# A nanobody interface on a YopX family protein

An arginine projects from a loop of the target, a YopX family protein from Paenibacillus polymyxa, near a patch of aromatic side chains. The binder, a 119-residue nanobody, approaches this site with all three CDR loops. All structures and binding effects described here are computed, and none has been measured.

Target sequence: MRELKYKFWDREEKRMIGPNLDSERYYIGSYNGLALFDTEREDEDGYTYQMDVEFLQYTGLKDRNGKEAYHKDIVDYEGFLYVIEWDEKNTGFYLAYIRDLHNPESEEHLKGSCITLSTIKSHILEPGKLLLGEDTP

Starting nanobody: EVQLLESGGGLVQPGGSLRLSCAASGRSISTSLLAWFRQAPGKERELVSEINYNGRTRYADSVKGRFTISRDNSKNTLYLQMNSLKPEDTAVYYCNALDLGSSGLYEYWGQGTLVTVSS

Structure prediction before any mutation:
């Protein structure tokens, strides 16, 4: 059975969190879709604070170094950059060429199985983080 | 704010050579993903060559062995050396830069420079 895991992009704090959350503080609710709640905070009406996050699904695949690959990760495949995207038409993950993200029919896109031969470098919501890696002083 | 300005296009005979330049202003291209695209009349724009942040290059199959992409960060300029030109290389050539920002991707295009390969 495929593992159901998520990372969360916190739009308020502008940072990636998870997938391993503190279960004593955070929980995932399934009220009108998936939502992440922080039990240590309340909203204006006194209800448990619903965090402003984007859910980023685990693809079920690991990169060539064994790192778990998530939706919207930026990966290096054979020296070039791709974003892990979801193909609504064919219902699967694929590697979208970073220069042609808005064209799902691009000939430069790669099938999702190429994730296993790739290296995760960063995330589309923080793409410049790639420039702060070991290869850039 | 970033401008990309191509030059070096023109008319050349088959078998000839041209060198395209793309001068960037407003921001350093040293950490950008850089590419040349081309669009022939009646065809869709296609990737010709790419040079990534680590200096690795790739080429469309139709130009491998004939074209060479390079960059000179001190001059903030991207180059495309085109050798053994063929009539099918006739197109408008566009410079492209993709900047990896802290919160997004930013893409910039030049206006294009025409290359005509004809007897």
């Amino acid at each position: 059975m495929r593992e159901l895991k998520y990372k969360f992009w916190d739009r308020e704090e502008k940072r990636m969190i998870g997938p391993n959350l503190d279960s004593e503080r955070y929980y995932i609710g399934s009220y009108n879709g998936l939502a992440l709640f922080d039990t240590e905070r309340e909203d204006e009406d006194g209800y448990t604070y619903q965090m402003d996050v984007e859910f980023l699904q685990y693809t079920g695949l690991k990169d060539r170094n064994g790192k778990e690959a998530y939706h919207k990760d930026i990966v290096d495949y054979e020296g070039f950059l791709y974003v892990i995207e979801w193909d609504e038409k064919n219902t699967g993950f694929y590697l979208a060429y970073i220069r042609d993200l808005h064209n799902p029919e691009s000939e430069e896109h790669l099938k999702g199985s190429c994730i296993t031969l790739s290296t995760i470098k960063s995330h589309i919501l923080e793409p410049g983080k790639l420039l702060l890696g070991e290869d850039t002083p | 704010e970033v401008q990309l300005l191509e030059s070096g296009g023109g008319l050349v005979q088959p078998g000839g050579s041209l060198r395209l330049s793309c001068a960037a202003s407003g921001r350093s291209i040293s950490t950008s993903l850089l590419a040349w695209f081309r669009q022939a009349p009646g065809k869709e724009r296609e990737l010709v060559s790419e040079i990534n942040y680590n200096g690795r290059t790739r080429y469309a199959d139709s130009v491998k062995g004939r074209f060479t992409i390079s960059r000179d960060n001190s001059k903030n300029t991207l180059y495309l050396q085109m050798n053994s030109l063929k009539p099918e290389d006739t197109a408008v050539y566009y410079c492209n830069a993709l900047d990896l920002g802290s919160s997004g991707l930013y893409e910039y295009w030049g206006q294009g420079t025409l290359v005509t390969v004809s007897s």

Numbering is sequential along each chain and follows no antibody scheme. Each round mutates the parent, the best design so far, and is compared with it.

## CDR3 and the surroundings of the target's Arg99

Round 1 introduces E50Q/L100I/S102P. The binder's Glu50 forms a salt bridge with the target's Arg99, hydrogen-bonds to Tyr97 and touches Phe80. Binder Leu100 lies against target Leu81 and Pro127, while binder Ser102 has no steady partner. The combination underperforms in silico and is dropped. Gln50 keeps only a neutral hydrogen bond to Arg99, Ile100 meets target Ile74, and Pro102 grazes the surface. The lost charge pair is a plausible cost, though it is not tested alone.

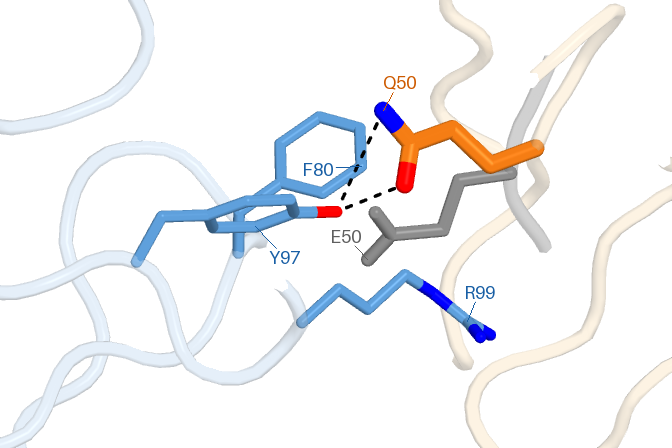
E50Q near target Phe80, Tyr97 and Arg99, with the old side chain gray, the new one orange and target residues blue. Only one of the repeated predictions is pictured each time, with dashes for its possible hydrogen bonds; the description keeps to bonds found in a majority of the models.

In round 2, G104I replaces a CDR3 glycine that brushes the target's Pro127. Predicted binding is weaker, so the glycine stays. The pose shifts and Ile104 only skims target Glu126, suggesting that the added bulk finds no pocket in this arrangement.

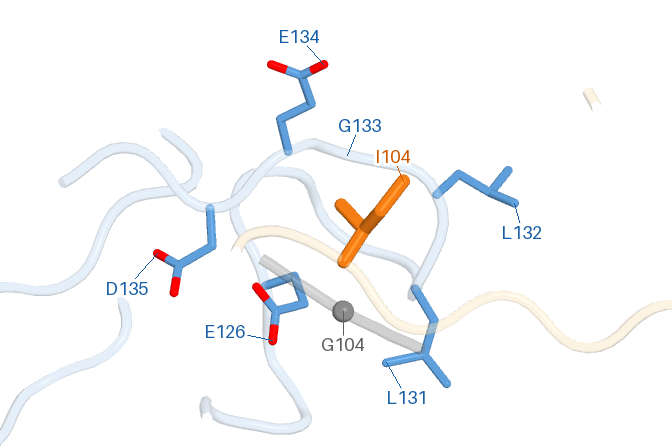
G104I near target Glu126, Leu131 and Leu132, with the old binder overlaid on the new pose.

Round 3 applies L100I alone, at the leucine contacting target Leu81 and Pro127. The modelled interface improves, and this design becomes the parent. In a shifted pose, Ile100 keeps Leu81 and reaches target Lys121 and Ser122. Binder Leu33, Leu47 and Arg58 gain target Phe80, Arg99 and Glu108, respectively, while binder Leu105 leaves target Ile98. Branching closer to the backbone may seat the loop better, although the same mutation did not carry the round 1 combination.

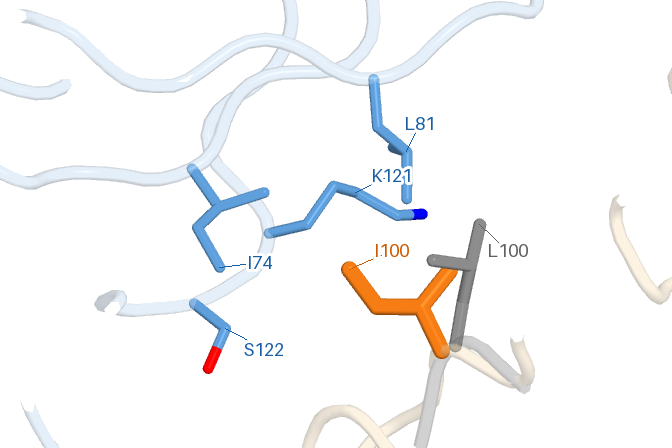
L100I among target Ile74, Leu81, Lys121 and Ser122, with the old binder overlaid on the new pose.

Round 4 combines A35L/E50Q/L105Q. Binder Ala35 lies at the edge of the target's Arg99, Glu50 pairs with that arginine, and Leu105 shares a backbone hydrogen bond with target Lys129. Computed binding goes down sharply, and the set is discarded. No reliable pose emerges, so the new contacts are unknown. Crowding Arg99 while removing its counter-charge is one possible cause.

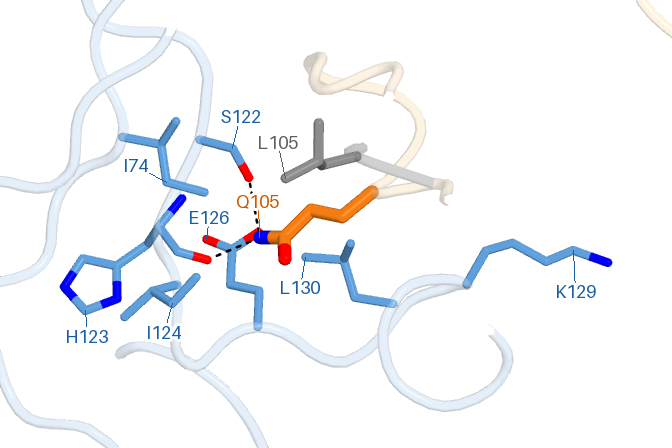
L105Q with target Ile74, Ser122, Ile124, Lys129 and Leu130.

## CDR2 and the aromatic patch

The mutation in round 5 is N52Y. Binder Asn52 hydrogen-bonds to the backbone of target Gly79 and rests against Phe80. The change is computed to be unfavorable and is not kept. Tyr52 contacts target Phe80 and Leu81 and hydrogen-bonds to Tyr97, but the backbone bond disappears, the pose moves, and binder Glu50 loses its packing against Phe80 and Arg99. A small amide probably fits this turn better than a ring does.

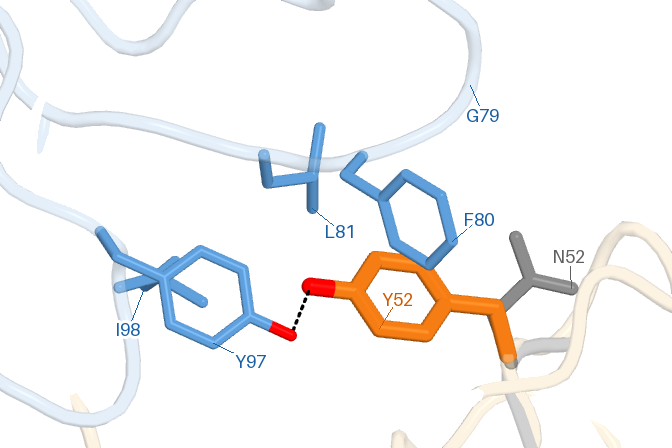
N52Y beside target Gly79, Phe80, Leu81 and Tyr97, with the old binder overlaid on the new pose.

Round 6 tests R58K. Binder Arg58 lies across target Phe80 and Tyr97, hydrogen-bonds to Tyr82 and forms a salt bridge with Glu108. The lysine variant outperforms the parent in silico and replaces it. Lys58 retains the aromatic contacts and the salt bridge but gives up the bond to Tyr82. That bond appears dispensable, but the contacts do not explain the gain.

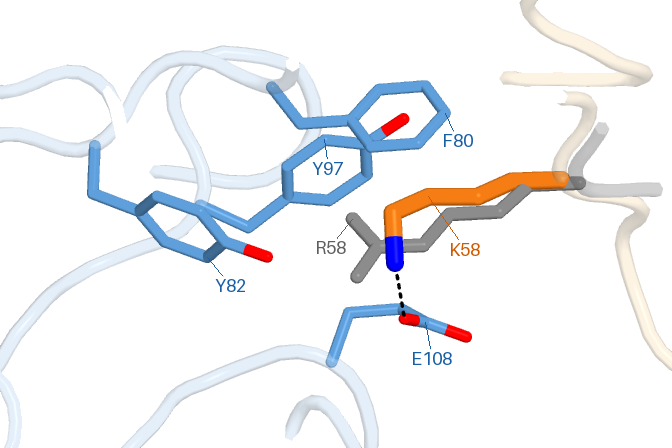
R58K with target Phe80, Tyr82, Tyr97 and Glu108.

## CDR3 and its neighbor CDR1

Round 7 makes G104I in the current parent, where the glycine lightly touches target Ser122, Gly128 and Lys129. Computed binding is essentially level, and the parent stands. The pose shifts, placing Ile104 against target Trp9 and Glu126, while binder Ile100 loses target Leu81 and binder Arg56 loses its salt bridge to target Glu78. Gains and losses seem to cancel.

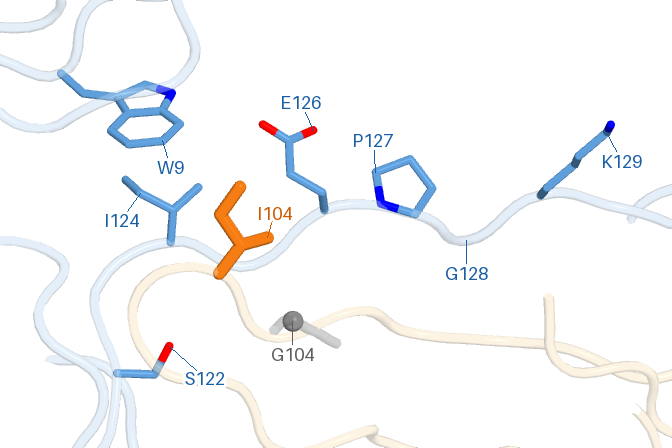
G104I near target Trp9, Ser122, Glu126, Gly128 and Lys129.

Round 8 brings L98G/S103D/Y108F. Binder Leu98 leans on the target's Arg99, Ser103 grazes target Gly128 and Lys129, and Tyr108 makes no lasting contact. The modelled interface deteriorates severely, and nothing is carried forward. Gly98 and Phe108 have no steady partners, and the Asp103 backbone bonds to target His102. In the altered pose, binder Leu47 also loses target Tyr97 and Arg99. Removing the leucine's nonpolar support for the arginine may contribute, but the mutations cannot be separated.

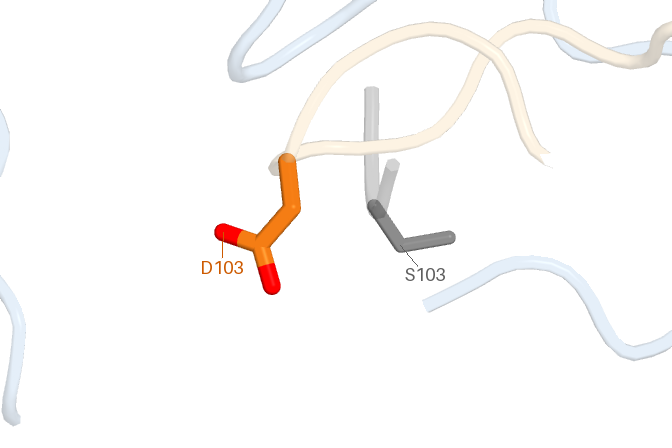
S103D, with the old binder overlaid on the new pose and no target residue near enough to draw.

In round 9 the mutations are L33N/G101I/G104I. Binder Leu33 contacts target Phe80 and Leu81 and bonds through its backbone to Arg99. Binder Gly101 skims target Lys121 and Ser122, and Gly104 skims Ser122, Gly128 and Lys129. Predicted binding is stronger, and all three enter the parent. Asn33 keeps the Arg99 bond and trades nonpolar contact for a hydrogen bond to the target's Gly79 backbone. Ile101 has no stable partner, and Ile104 makes only glancing contact. Binder Asn52 and Ser103 gain hydrogen bonds to target Glu78 and Ser122, respectively. A richer polar network may underlie the gain, though no single mutation can be credited.

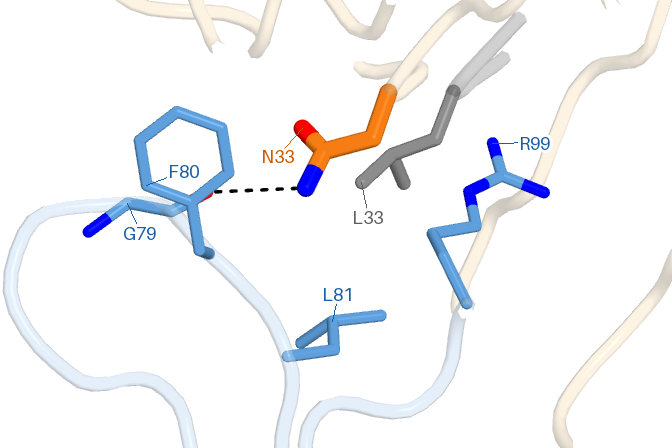
L33N with target Gly79, Phe80, Leu81 and Arg99.

Round 10 makes S32A at a CDR1 serine with no steady target contact. The variant performs like the parent in silico and is not adopted. Ala32 is equally detached, which probably explains the indifference, although binder Glu50 loses some packing against target Tyr97.

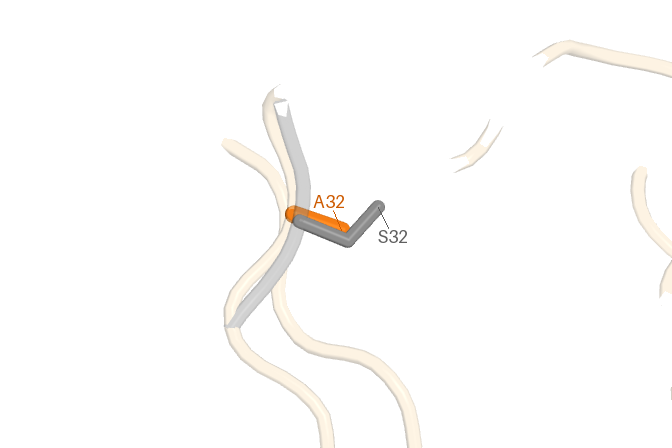
S32A, with no target residue near enough to draw.

Round 11 introduces L98F/I100V/L105D. Binder Leu98 touches target Arg99, and Ile100 touches Leu81, Lys121 and Ser122. Binder Leu105 rests on target Ile74 and shares a backbone bond with Gly128. Computed binding goes down, leaving the parent in place. Phe98 spreads over target Leu81, Ile98, Arg99 and Leu130, but Val100 retains only Lys121, and Asp105 exchanges the leucine's contacts for a hydrogen bond to Ser122. The losses at 100 and 105 may outweigh whatever the ring adds.

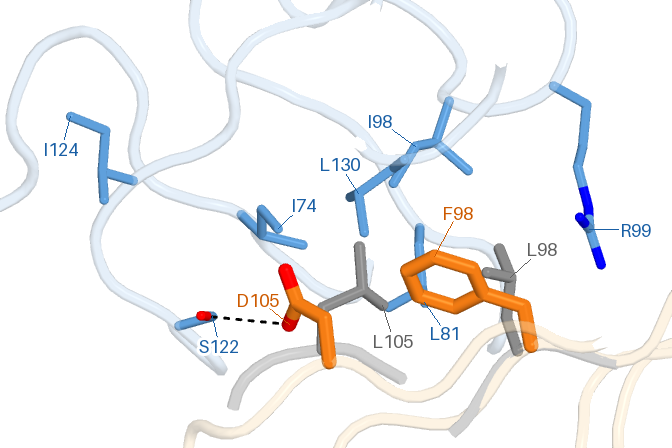
L105D and L98F among target Ile74, Leu81, Ile98, Arg99, Ser122 and Leu130.

## CDR2 and the rim of the site

Round 12 applies K58R to the lysine that contacts target Phe80 and Tyr97 and pairs with Glu108. Predicted binding is about the same, and the lysine stays. Arg58 keeps those contacts and restores the hydrogen bond to target Tyr82. Either long cation appears to serve here, so the advantage in round 6 may depend on the surrounding sequence.

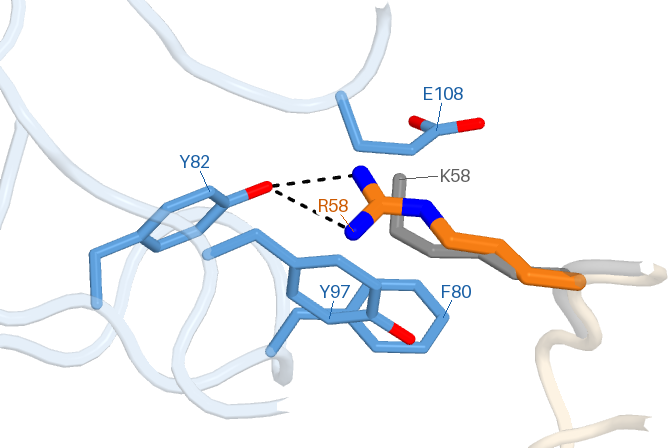
K58R with target Phe80, Tyr82, Tyr97 and Glu108.

Round 13 combines Y53F/T57S/L98P. Binder Tyr53 hydrogen-bonds to target Asp76 and covers Gly79, Thr57 brushes target Phe80, and Leu98 adjoins target Arg99. The set is computed to be strongly unfavorable and is rejected. Phe53, lacking the hydroxyl, loses Asp76 and merely grazes target Pro137, while Ser57 and Pro98 keep their predecessors' partners. The pose shifts, separating binder Ile100 from target Leu81. Either the missing hydrogen bond or proline's constraint on the CDR3 backbone could be responsible.

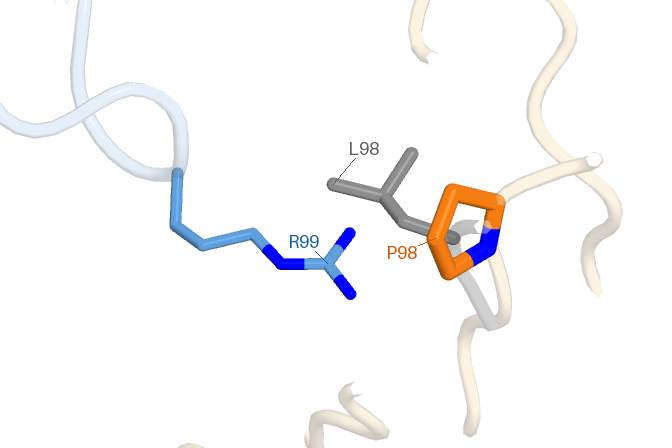
L98P beside target Arg99, with the old binder overlaid on the new pose.

Round 14 tests L34T/R56N/S103G. Binder Leu34 lies at the fringe of target Arg99, Arg56 pairs with target Glu78 and touches Phe80, and the Ser103 backbone bonds to target Ser122. The modelled interface is comparable, and the parent is retained. Thr34 remains peripheral, Gly103 preserves the backbone bond, and Asn56 keeps Phe80 without the salt bridge. That charge pair therefore seems to matter little, unless the other mutations compensate.

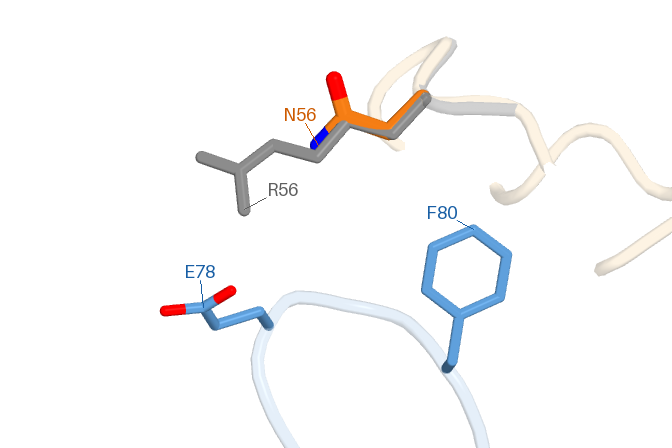
R56N with target Glu78 and Phe80.

In round 15, E107T replaces a binder glutamate that lies against target Leu131. Computed binding hardly moves, and the glutamate stays. Thr107 contacts the adjacent Leu130 instead, apparently an even exchange.

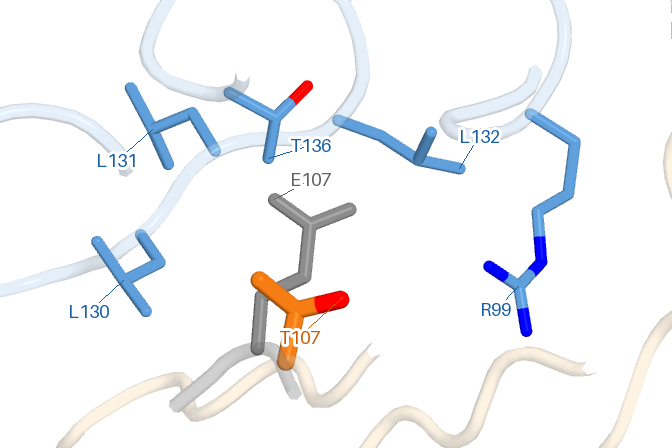
E107T near target Arg99, Leu130, Leu131 and Thr136.

## The interface as a whole

The best design comes from round 9 and carries L33N/R58K/L100I/G101I/G104I. Its modelled interface is confident, and its predicted binding is far stronger than that of the starting nanobody.

Final nanobody: EVQLLESGGGLVQPGGSLRLSCAASGRSISTSNLAWFRQAPGKERELVSEINYNGRTKYADSVKGRFTISRDNSKNTLYLQMNSLKPEDTAVYYCNALDIISSILYEYWGQGTLVTVSS

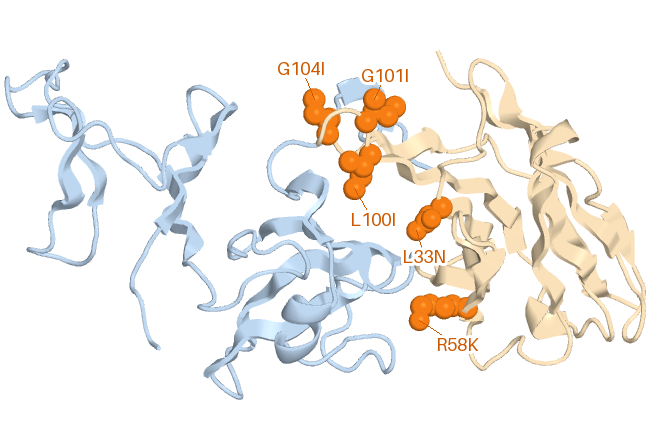
The final complex, with the target pale blue, the binder pale orange and side chains that differ from the start as orange spheres.

The predictions favor enclosing the target's Arg99 with an acid at binder position 50, a hydrogen-bonding amide at 96 and nonpolar side chains at 37, 47 and 98. Along the target's Asp76 to Phe80 stretch, they favor small amides at binder positions 33 and 52 and a tyrosine at 53. A long cation at 58 covers target Phe80 and Tyr97 while reaching Glu108. In CDR3, isoleucine at 100 suits target Leu81, Lys121 and Ser122, and leucine at 105 meets Ile74. Binder positions 32 and 107, and probably 34 and 56, are tolerant, while the effect of isoleucine at 104 depends on context.

The clearest change to avoid is a bulky ring at 52. The predictions also argue against neutralizing Glu50, replacing Leu98, removing the Tyr53 hydroxyl or making 105 polar, although each of these is seen only alongside other mutations.